# Editing a minibinder against an OB-fold protein

The target is an OB-fold nucleic acid binding domain-containing protein from a Marinimicrobia bacterium: MGAYGFFLHQKEETKFTDKPSLTISSKDLFWRFEVGEGNNIVGEIVSVSGMITDISDSSISLNNSVICWIEKNSFEKRLNKNDTISLRGRCLGFDKNQKKVQLDYIKILDS

The starting binder is a helical minibinder of 69 residues: NSLEELREIIEIAKENLNPDDAKDVIELFERLSRFGMSDETIIDILRNNVEYYARRPKKLKELEEELSQ

This is the structural model for those sequences.
């Protein structure tokens, strides 16, 4: 199981390295899903930019279009509504009822 | 019934994905629940991710065939 556990860690590290599969604005990412072209993005690492429109204990919303789920207490104090940021995360998919793209494993990128 | 849909998705993952990927889907469900997501959102996310994992094993199989040449 040690070699197996190492393999899983390498797989996760590769997924979250310096090279996302897609770099896109939050509005364009939302539009990709709304026109039905988001299926290829699910499970992939994306770099997303946008304006913070909401901050909660466990999430940041970008342009009311993308919800980024973060660990409680890992949220950086220097983030504020109306800040424009870039972040990297795994695309979880699109919630058709709320019309928002969902991301996790978030890393805020320096600008 | 949201609970029944969740059970069905988990069973589909167990039956159709390799054990490691099925475990990833189950762990994803647990993490999304801890975030406090609604069951409907969790269901949508899990379905998308089962489809993603289903594509991934096929891609690995193609690579293995190339290496055996």
């Amino acid at each position: 199981m040690g070699a197996y556990g190492f393999f899983l860690h390498q797989k996760e590290e590769t997924k979250f390295t310096d090279k996302p599969s897609l770099t896109i604005s939050s509005k364009d990412l939302f539009w990709r899903f709304e026109v039905g072209e988001g299926n290829n993005i699910v499970g992939e690492i994306v770099s997303v930019s946008g304006m913070i429109t909401d901050i909660s204990d466990s999430s940041i919303s970008l342009n009311n279009s993308v919800i980024c789920w973060i660990e409680k207490n890992s949220f950086e104090k220097r983030l504020n509504k109306n800040d424009t940021i870039s972040l990297r995360g795994r695309c979880l998919g699109f919630d058709k009822n709320q019309k928002k793209v969902q991301l996790d494993y978030i890393k805020i990128l320096d600008s | 019934n949201s609970l029944e849909e969740l059970r069905e998705i988990i069973e589909i993952a167990k039956e159709n994905l390799n054990p490691d990927d099925a475990k990833d889907v189950i762990e994803l469900f647990e993490r999304l629940s801890r975030f406090g997501m609604s069951d409907e959102t969790i269901i949508d996310i899990l379905r998308n991710n089962v489809e993603y994992y289903a594509r991934r094993p096929k891609k690995l199989k193609e690579l293995e065939e190339e290496l055996s040449q």

The target's site includes strand residues Trp69 and Leu92 to Asp95, with Val42 and Asn97 in loops. Nothing here is measured: all structures and outcomes come from a prediction model. Each variant is compared with the baseline, the best design so far, which at first has no reliable placement on the target.

## Binder helices 2 and 3

Problem: N48H replaces Asn48 in helix 3, which has no dependable contacts. Which way, if any, does predicted binding move?

Solution: It stays about level. The binder still finds no settled position, so the baseline stands.

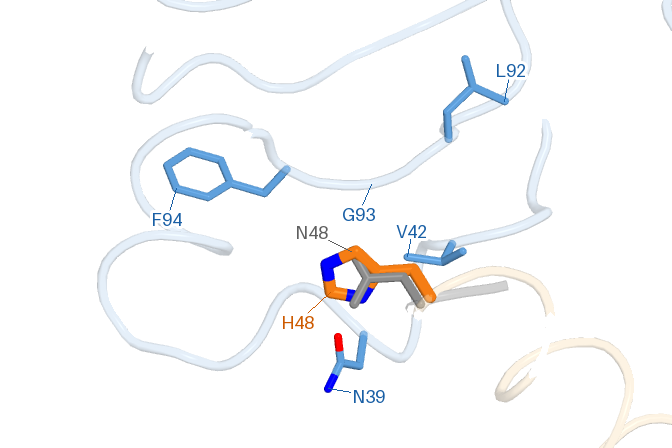
N48H near target Val42 and Leu92 to Phe94, with the old side chain gray, the new one orange and target residues blue. Only one of the repeated predictions is pictured each time, with dashes for its possible hydrogen bonds; a bond that most other predictions lack is treated as absent in the text.

Problem: R31L removes a charge from helix 2, where Arg31 has no established partner. Would it hurt the modelled grip?

Solution: Yes, it weakens it. Neither design docks convincingly, so contacts cannot say why.

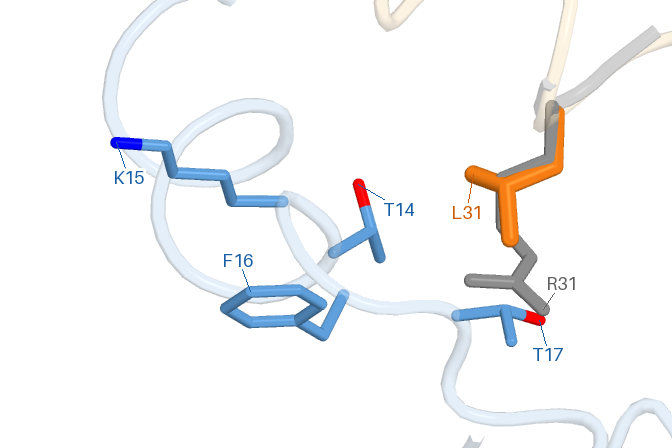
R31L near target Thr14 to Thr17, with the old binder laid onto the new pose.

Problem: L32R puts a charge in place of Leu32, also without a known partner. Is harm to the interaction likely?

Solution: Yes, predicted binding falls, and placement stays uncertain. Losing a leucine might disturb the binder's own packing.

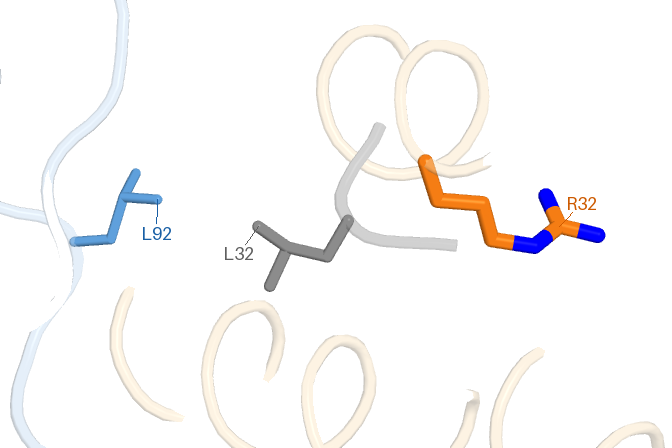
L32R near target Leu92.

## The start of helix 3

Problem: Thr41 has no reliable contacts either. If T41S were the only difference, would predicted binding remain the same?

Solution: No, it increases, and this variant becomes the baseline. The binder now docks, with Ser41 hydrogen bonding to target Asp95. Both side chains carry a hydroxyl, so threonine's extra methyl may be an obstacle.

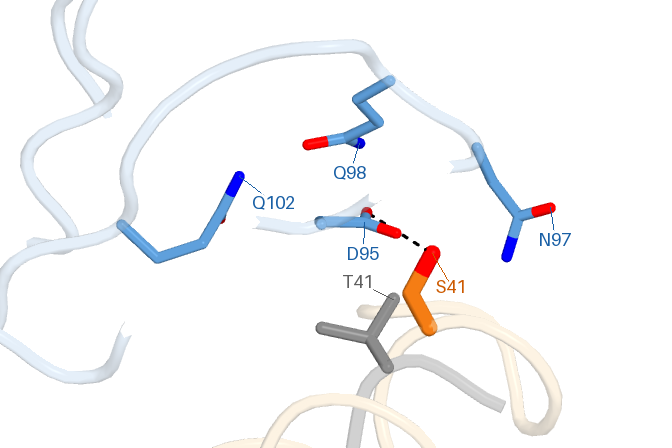
T41S with target Asp95, Asn97, Gln98 and Gln102.

Problem: Binder Glu40 only grazes target Asn97. Does E40H leave predicted binding better or worse?

Solution: Neither, and the baseline stays. His40 forms a hydrogen bond to Asn97, but through its backbone, which needs no particular side chain.

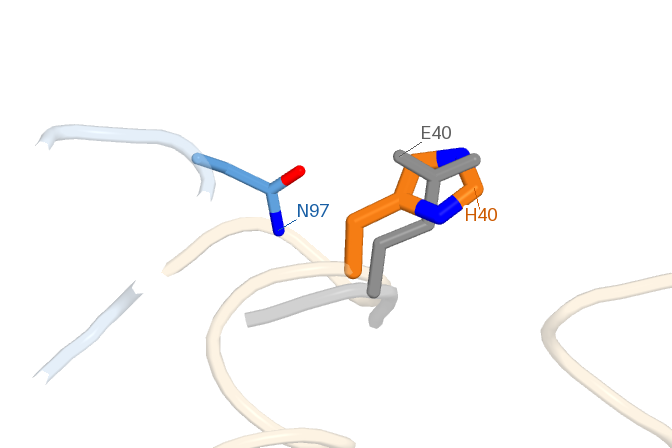
E40H beside target Asn97.

Problem: E40Y, S41E and R55A come together. Glu40 brushes target Asn97, Ser41 bonds to Asp95, and Arg55 bonds to the backbone of Asn39. Where does predicted binding go?

Solution: Sharply downward, and the binder loses its defined position. Glu41 would bring a negative charge up to target Asp95, a plausible cause, though no edit is isolated.

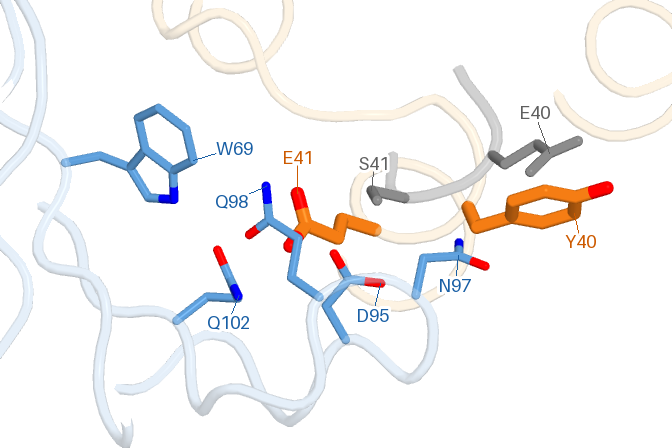
S41E and E40Y laid onto the earlier pose, near target Asp95, Asn97 and Gln98.

## Along helix 3 and the end of helix 2

Problem: Binder Ile45 rests on target Leu92, Gly93, Asp95 and Gln102; Asn48 skims Val42 and Leu92 to Phe94; Tyr52 lies against Val42 and Gly43. Would I45L, N48M and Y52L together hurt the modelled grip?

Solution: No, it holds steady, and the baseline is unchanged. The binder shifts: Leu45 keeps all but Asp95, Met48 meets Gly93, and Leu52 keeps Val42. Binder Leu28 leaves target Leu92, and Arg31 loses its bond to Tyr105. Gains and losses may cancel.

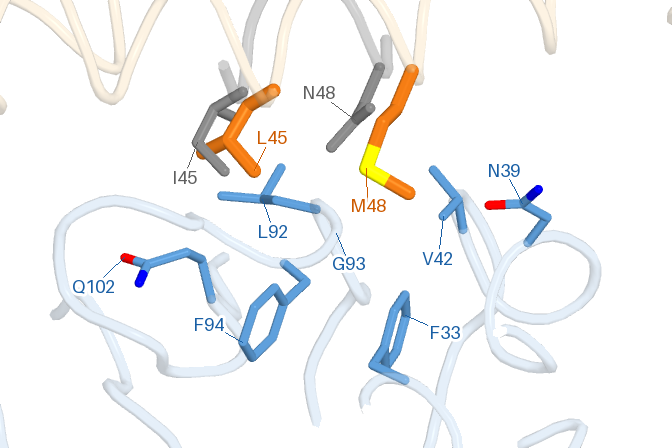
I45L and N48M with target Val42, Leu92, Gly93 and Gln102.

Problem: Binder Phe35 lies against target Trp69, Ile70 and Glu71 and makes a backbone hydrogen bond to Ser58. Met37 also touches Trp69, while Leu63 has no lasting contact. Are F35I, M37S and L63F likely to harm the interaction?

Solution: Yes, predicted binding drops steeply, and no reliable placement remains. Shrinking both partners of Trp69 may strip away hydrophobic packing, but L63F could contribute too.

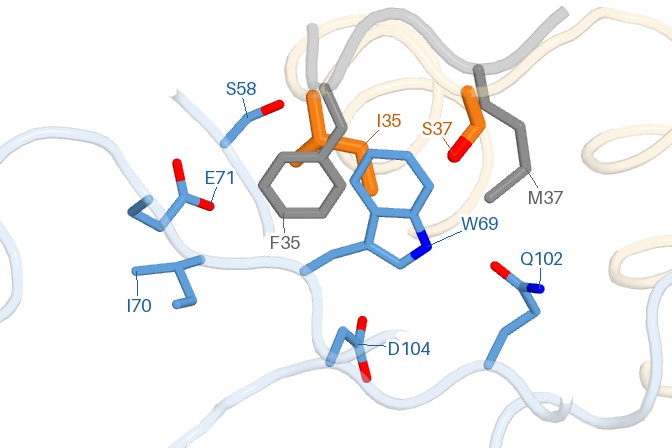
F35I and M37S laid onto the earlier pose, near target Trp69, Ile70 and Glu71.

Problem: Take Phe35 alone, on that same Trp69 patch. With F35K as the only difference, would predicted binding remain the same?

Solution: No, it decreases, and docking again becomes uncertain. A flexible, charged lysine probably cannot replace a flat ring against tryptophan.

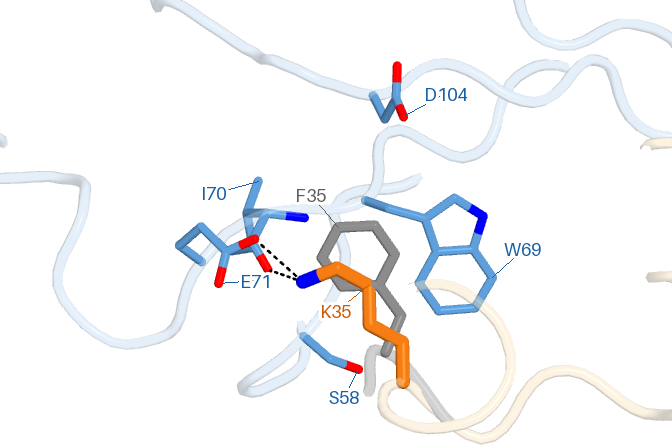
F35K near target Ser58, Trp69 and Glu71.

## The middle and far end of helix 3

Problem: Binder Asn48 only just reaches target Val42 and Leu92 to Phe94. Does N48Q leave predicted binding better or worse?

Solution: Far better, giving a new baseline. Gln48 packs against Val42 and Gly93 and hydrogen bonds to the backbone of Phe94. One extra methylene apparently brings the amide within reach of the strand. Binder Met37 also gains target Gln102, while Arg31 loses its bond to Tyr105.

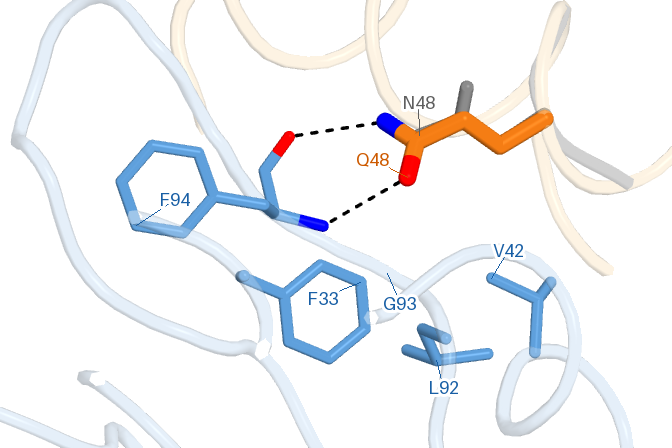
N48Q with target Val42, Gly93 and Phe94.

Problem: Binder Tyr52 covers target Val42 and Gly43. Which way does Y52S move predicted binding?

Solution: It barely moves, so tyrosine stays. Ser52 still touches Val42 and hydrogen bonds to its backbone, perhaps compensating for the lost ring.

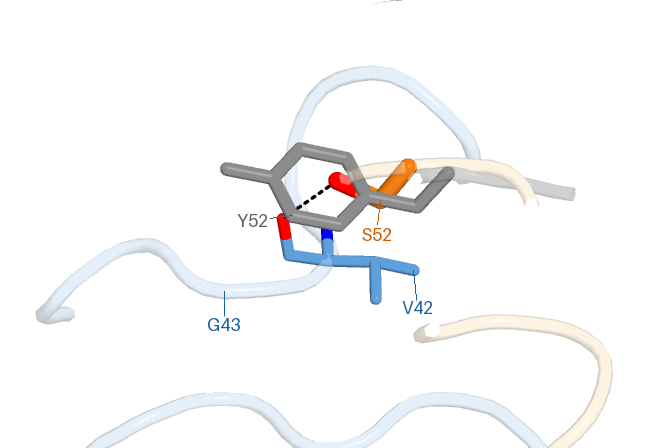
Y52S beside target Val42 and Gly43.

Problem: In this baseline, binder Arg55 only brushes target Asn39 and Val42. Would the charge reversal R55E hurt the modelled grip?

Solution: No, it holds about steady, and arginine is kept. Glu55 makes no lasting contact, suggesting a peripheral position. Elsewhere, binder Phe35 gains target Ile70 and Arg31 loses its salt bridge to Glu71.

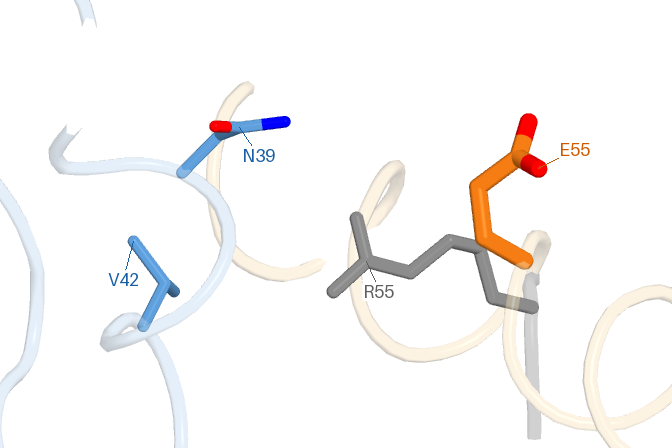
R55E near target Asn39 and Val42.

Problem: Binder Gln48 sits against target Val42 and Gly93, bonded to the Phe94 backbone. Is Q48H likely to harm the interaction?

Solution: Yes, predicted binding is far weaker. Yet His48 makes the same contacts, so they do not explain the loss. The earlier, neutral N48H replaced a different residue in a binder that had not docked.

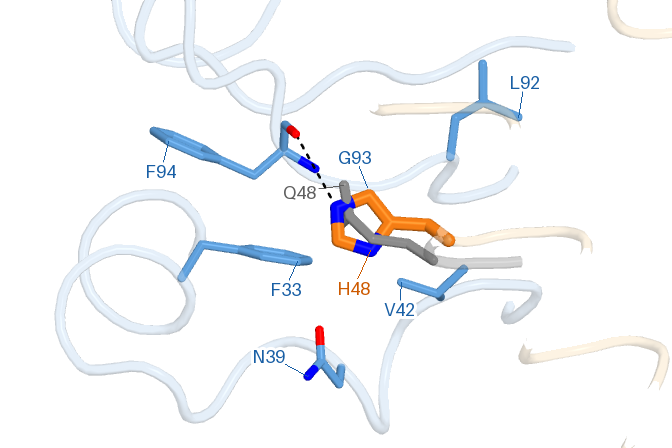
Q48H with target Val42, Gly93 and Phe94.

## Across the binding face

Problem: Binder Ile10 in helix 1 has no regular contact, Phe35 meets target Ser58, Trp69 and Glu71, and Glu40 grazes Asn97. With I10F, F35W and E40L, would predicted binding remain the same?

Solution: No, it increases, and all three edits enter the baseline. Trp35 packs against Ser58, Trp69 and Asp104. Leu40 bonds to Asn97 through its backbone, binder Asp44 gains a bond to Asn97, and Phe10 makes no steady contact. The larger ring may cover the patch better, but the credit cannot be divided.

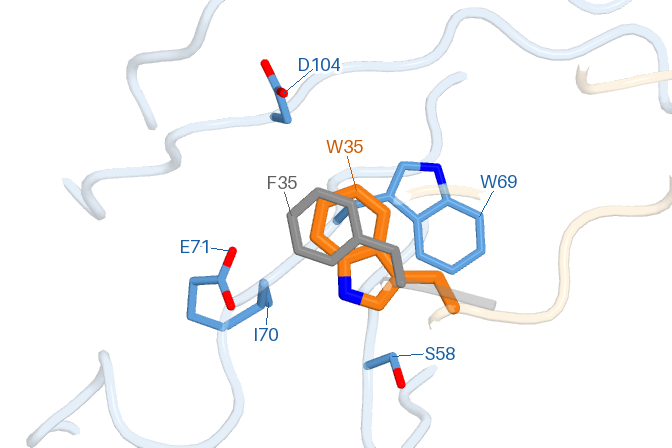
F35W with target Ser58, Trp69 and Asp104.

Problem: Binder Arg31 forms salt bridges with target Glu71 and Asp104 and touches Tyr105. Trp35 covers Ser58, Trp69 and Asp104. Asp44, near the like-charged Asp95, bonds to Asn97 and the Lys96 backbone. Do R31K, W35H and D44N leave predicted binding better or worse?

Solution: Worse. Lys31 keeps the Asp104 bridge and, like arginine, sits near positive target Arg90. His35 retains only Trp69, and Asn44 hardly reaches its neighbours. Binder Met37 and Leu40 also lose Gln102 and Asn97, respectively. Any of the edits could be responsible.

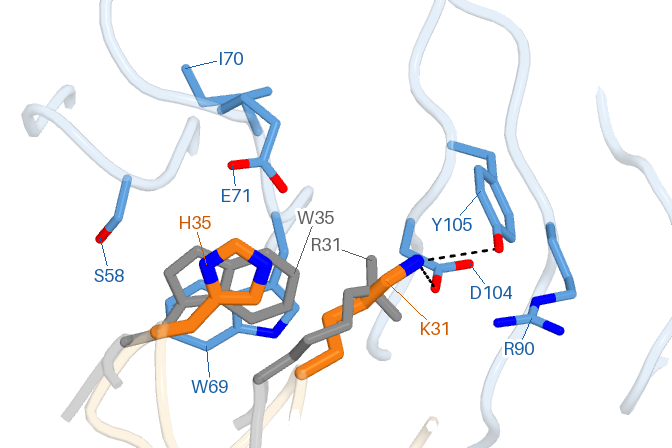
R31K and W35H with target Trp69, Glu71, Arg90, Asp104 and Tyr105.

Problem: Binder Gln48 packs against target Val42, Gly93 and Phe94 and bonds to the Phe94 backbone. Arg55 bonds to the Asn39 backbone, and Lys59 has no stable partner. Where do Q48K, R55Y and K59Y take predicted binding?

Solution: Far downward. The binder shifts, Lys48 merely skims Asn39 and Val42, and neither tyrosine finds a steady contact. Binder Asp44 loses its Lys96 bond, and Ile45 leaves Gly93 and Phe94. Given Q48H, losing glutamine is the likeliest cause, though it is not isolated here.

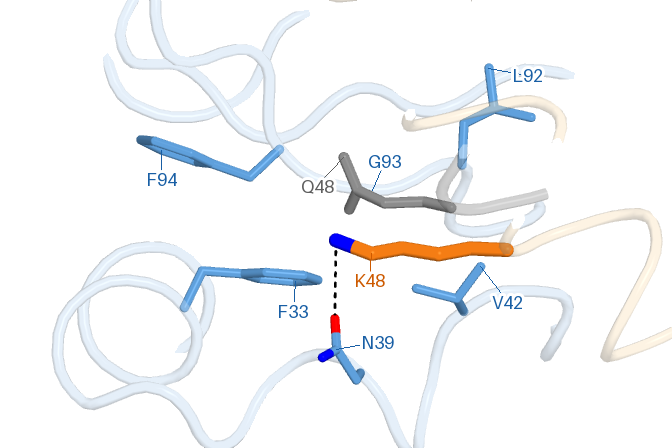
Q48K near target Asn39, Val42, Gly93 and Phe94.

Problem: Binder Trp35 spans target Ser58, Trp69 and Asp104. Would W35H alone hurt the modelled grip?

Solution: Yes, it weakens it. His35 touches only Trp69, and binder Gln48 loses its packing against Phe94. The smaller, more polar ring probably covers too little, which could also account for the earlier loss alongside R31K and D44N.

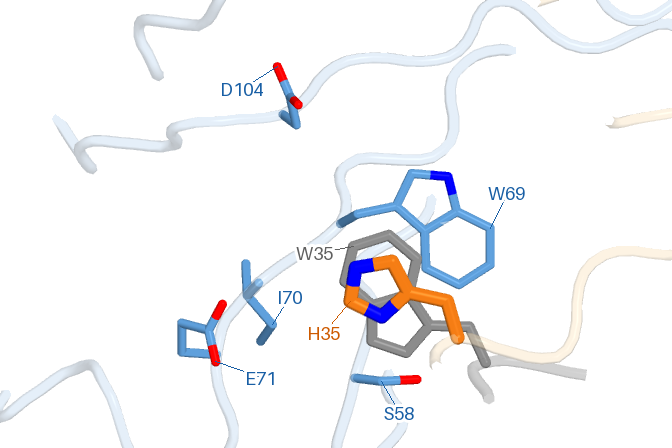
W35H with target Ser58, Trp69 and Asp104.

## The whole interface

The best design carries I10F, F35W, E40L, T41S and N48Q. It has a confidently modelled interface and is predicted to bind far better than the start: NSLEELREIFEIAKENLNPDDAKDVIELFERLSRWGMSDLSIIDILRQNVEYYARRPKKLKELEEELSQ

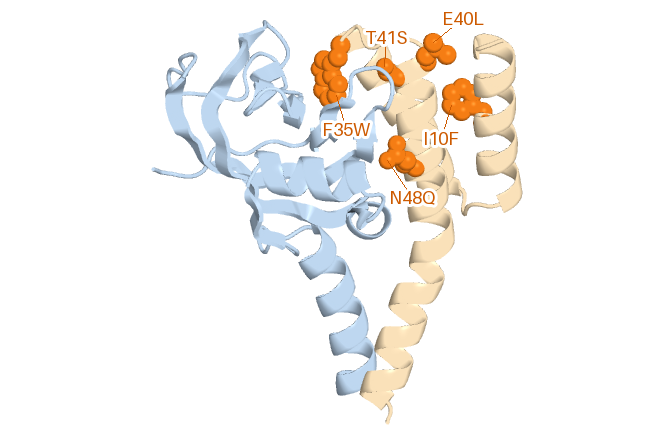
The final complex, with the target pale blue, the binder pale orange and side chains that differ from the start as orange spheres.

The predictions favor serine at binder position 41, bonded to target Asp95, and glutamine at 48, reaching the Phe94 backbone. At 35 they favor a large aromatic ring against target Trp69, with Met37 alongside.

Around these, binder Ile45 packs along the target's Leu92 to Asp95 strand, Asp44 bonds to Lys96 and Asn97, and Arg31 pairs with Glu71 and Asp104, though their individual contributions are less certain. Binder positions 40, 52 and 55 tolerate the single edits tried.

The predictions argue against histidine at 48, lysine or histidine at 35 and, in the undocked start, leucine at 31 or arginine at 32. Glutamate at 41 and lysine at 48 also look risky, but both are seen only in combination with other edits.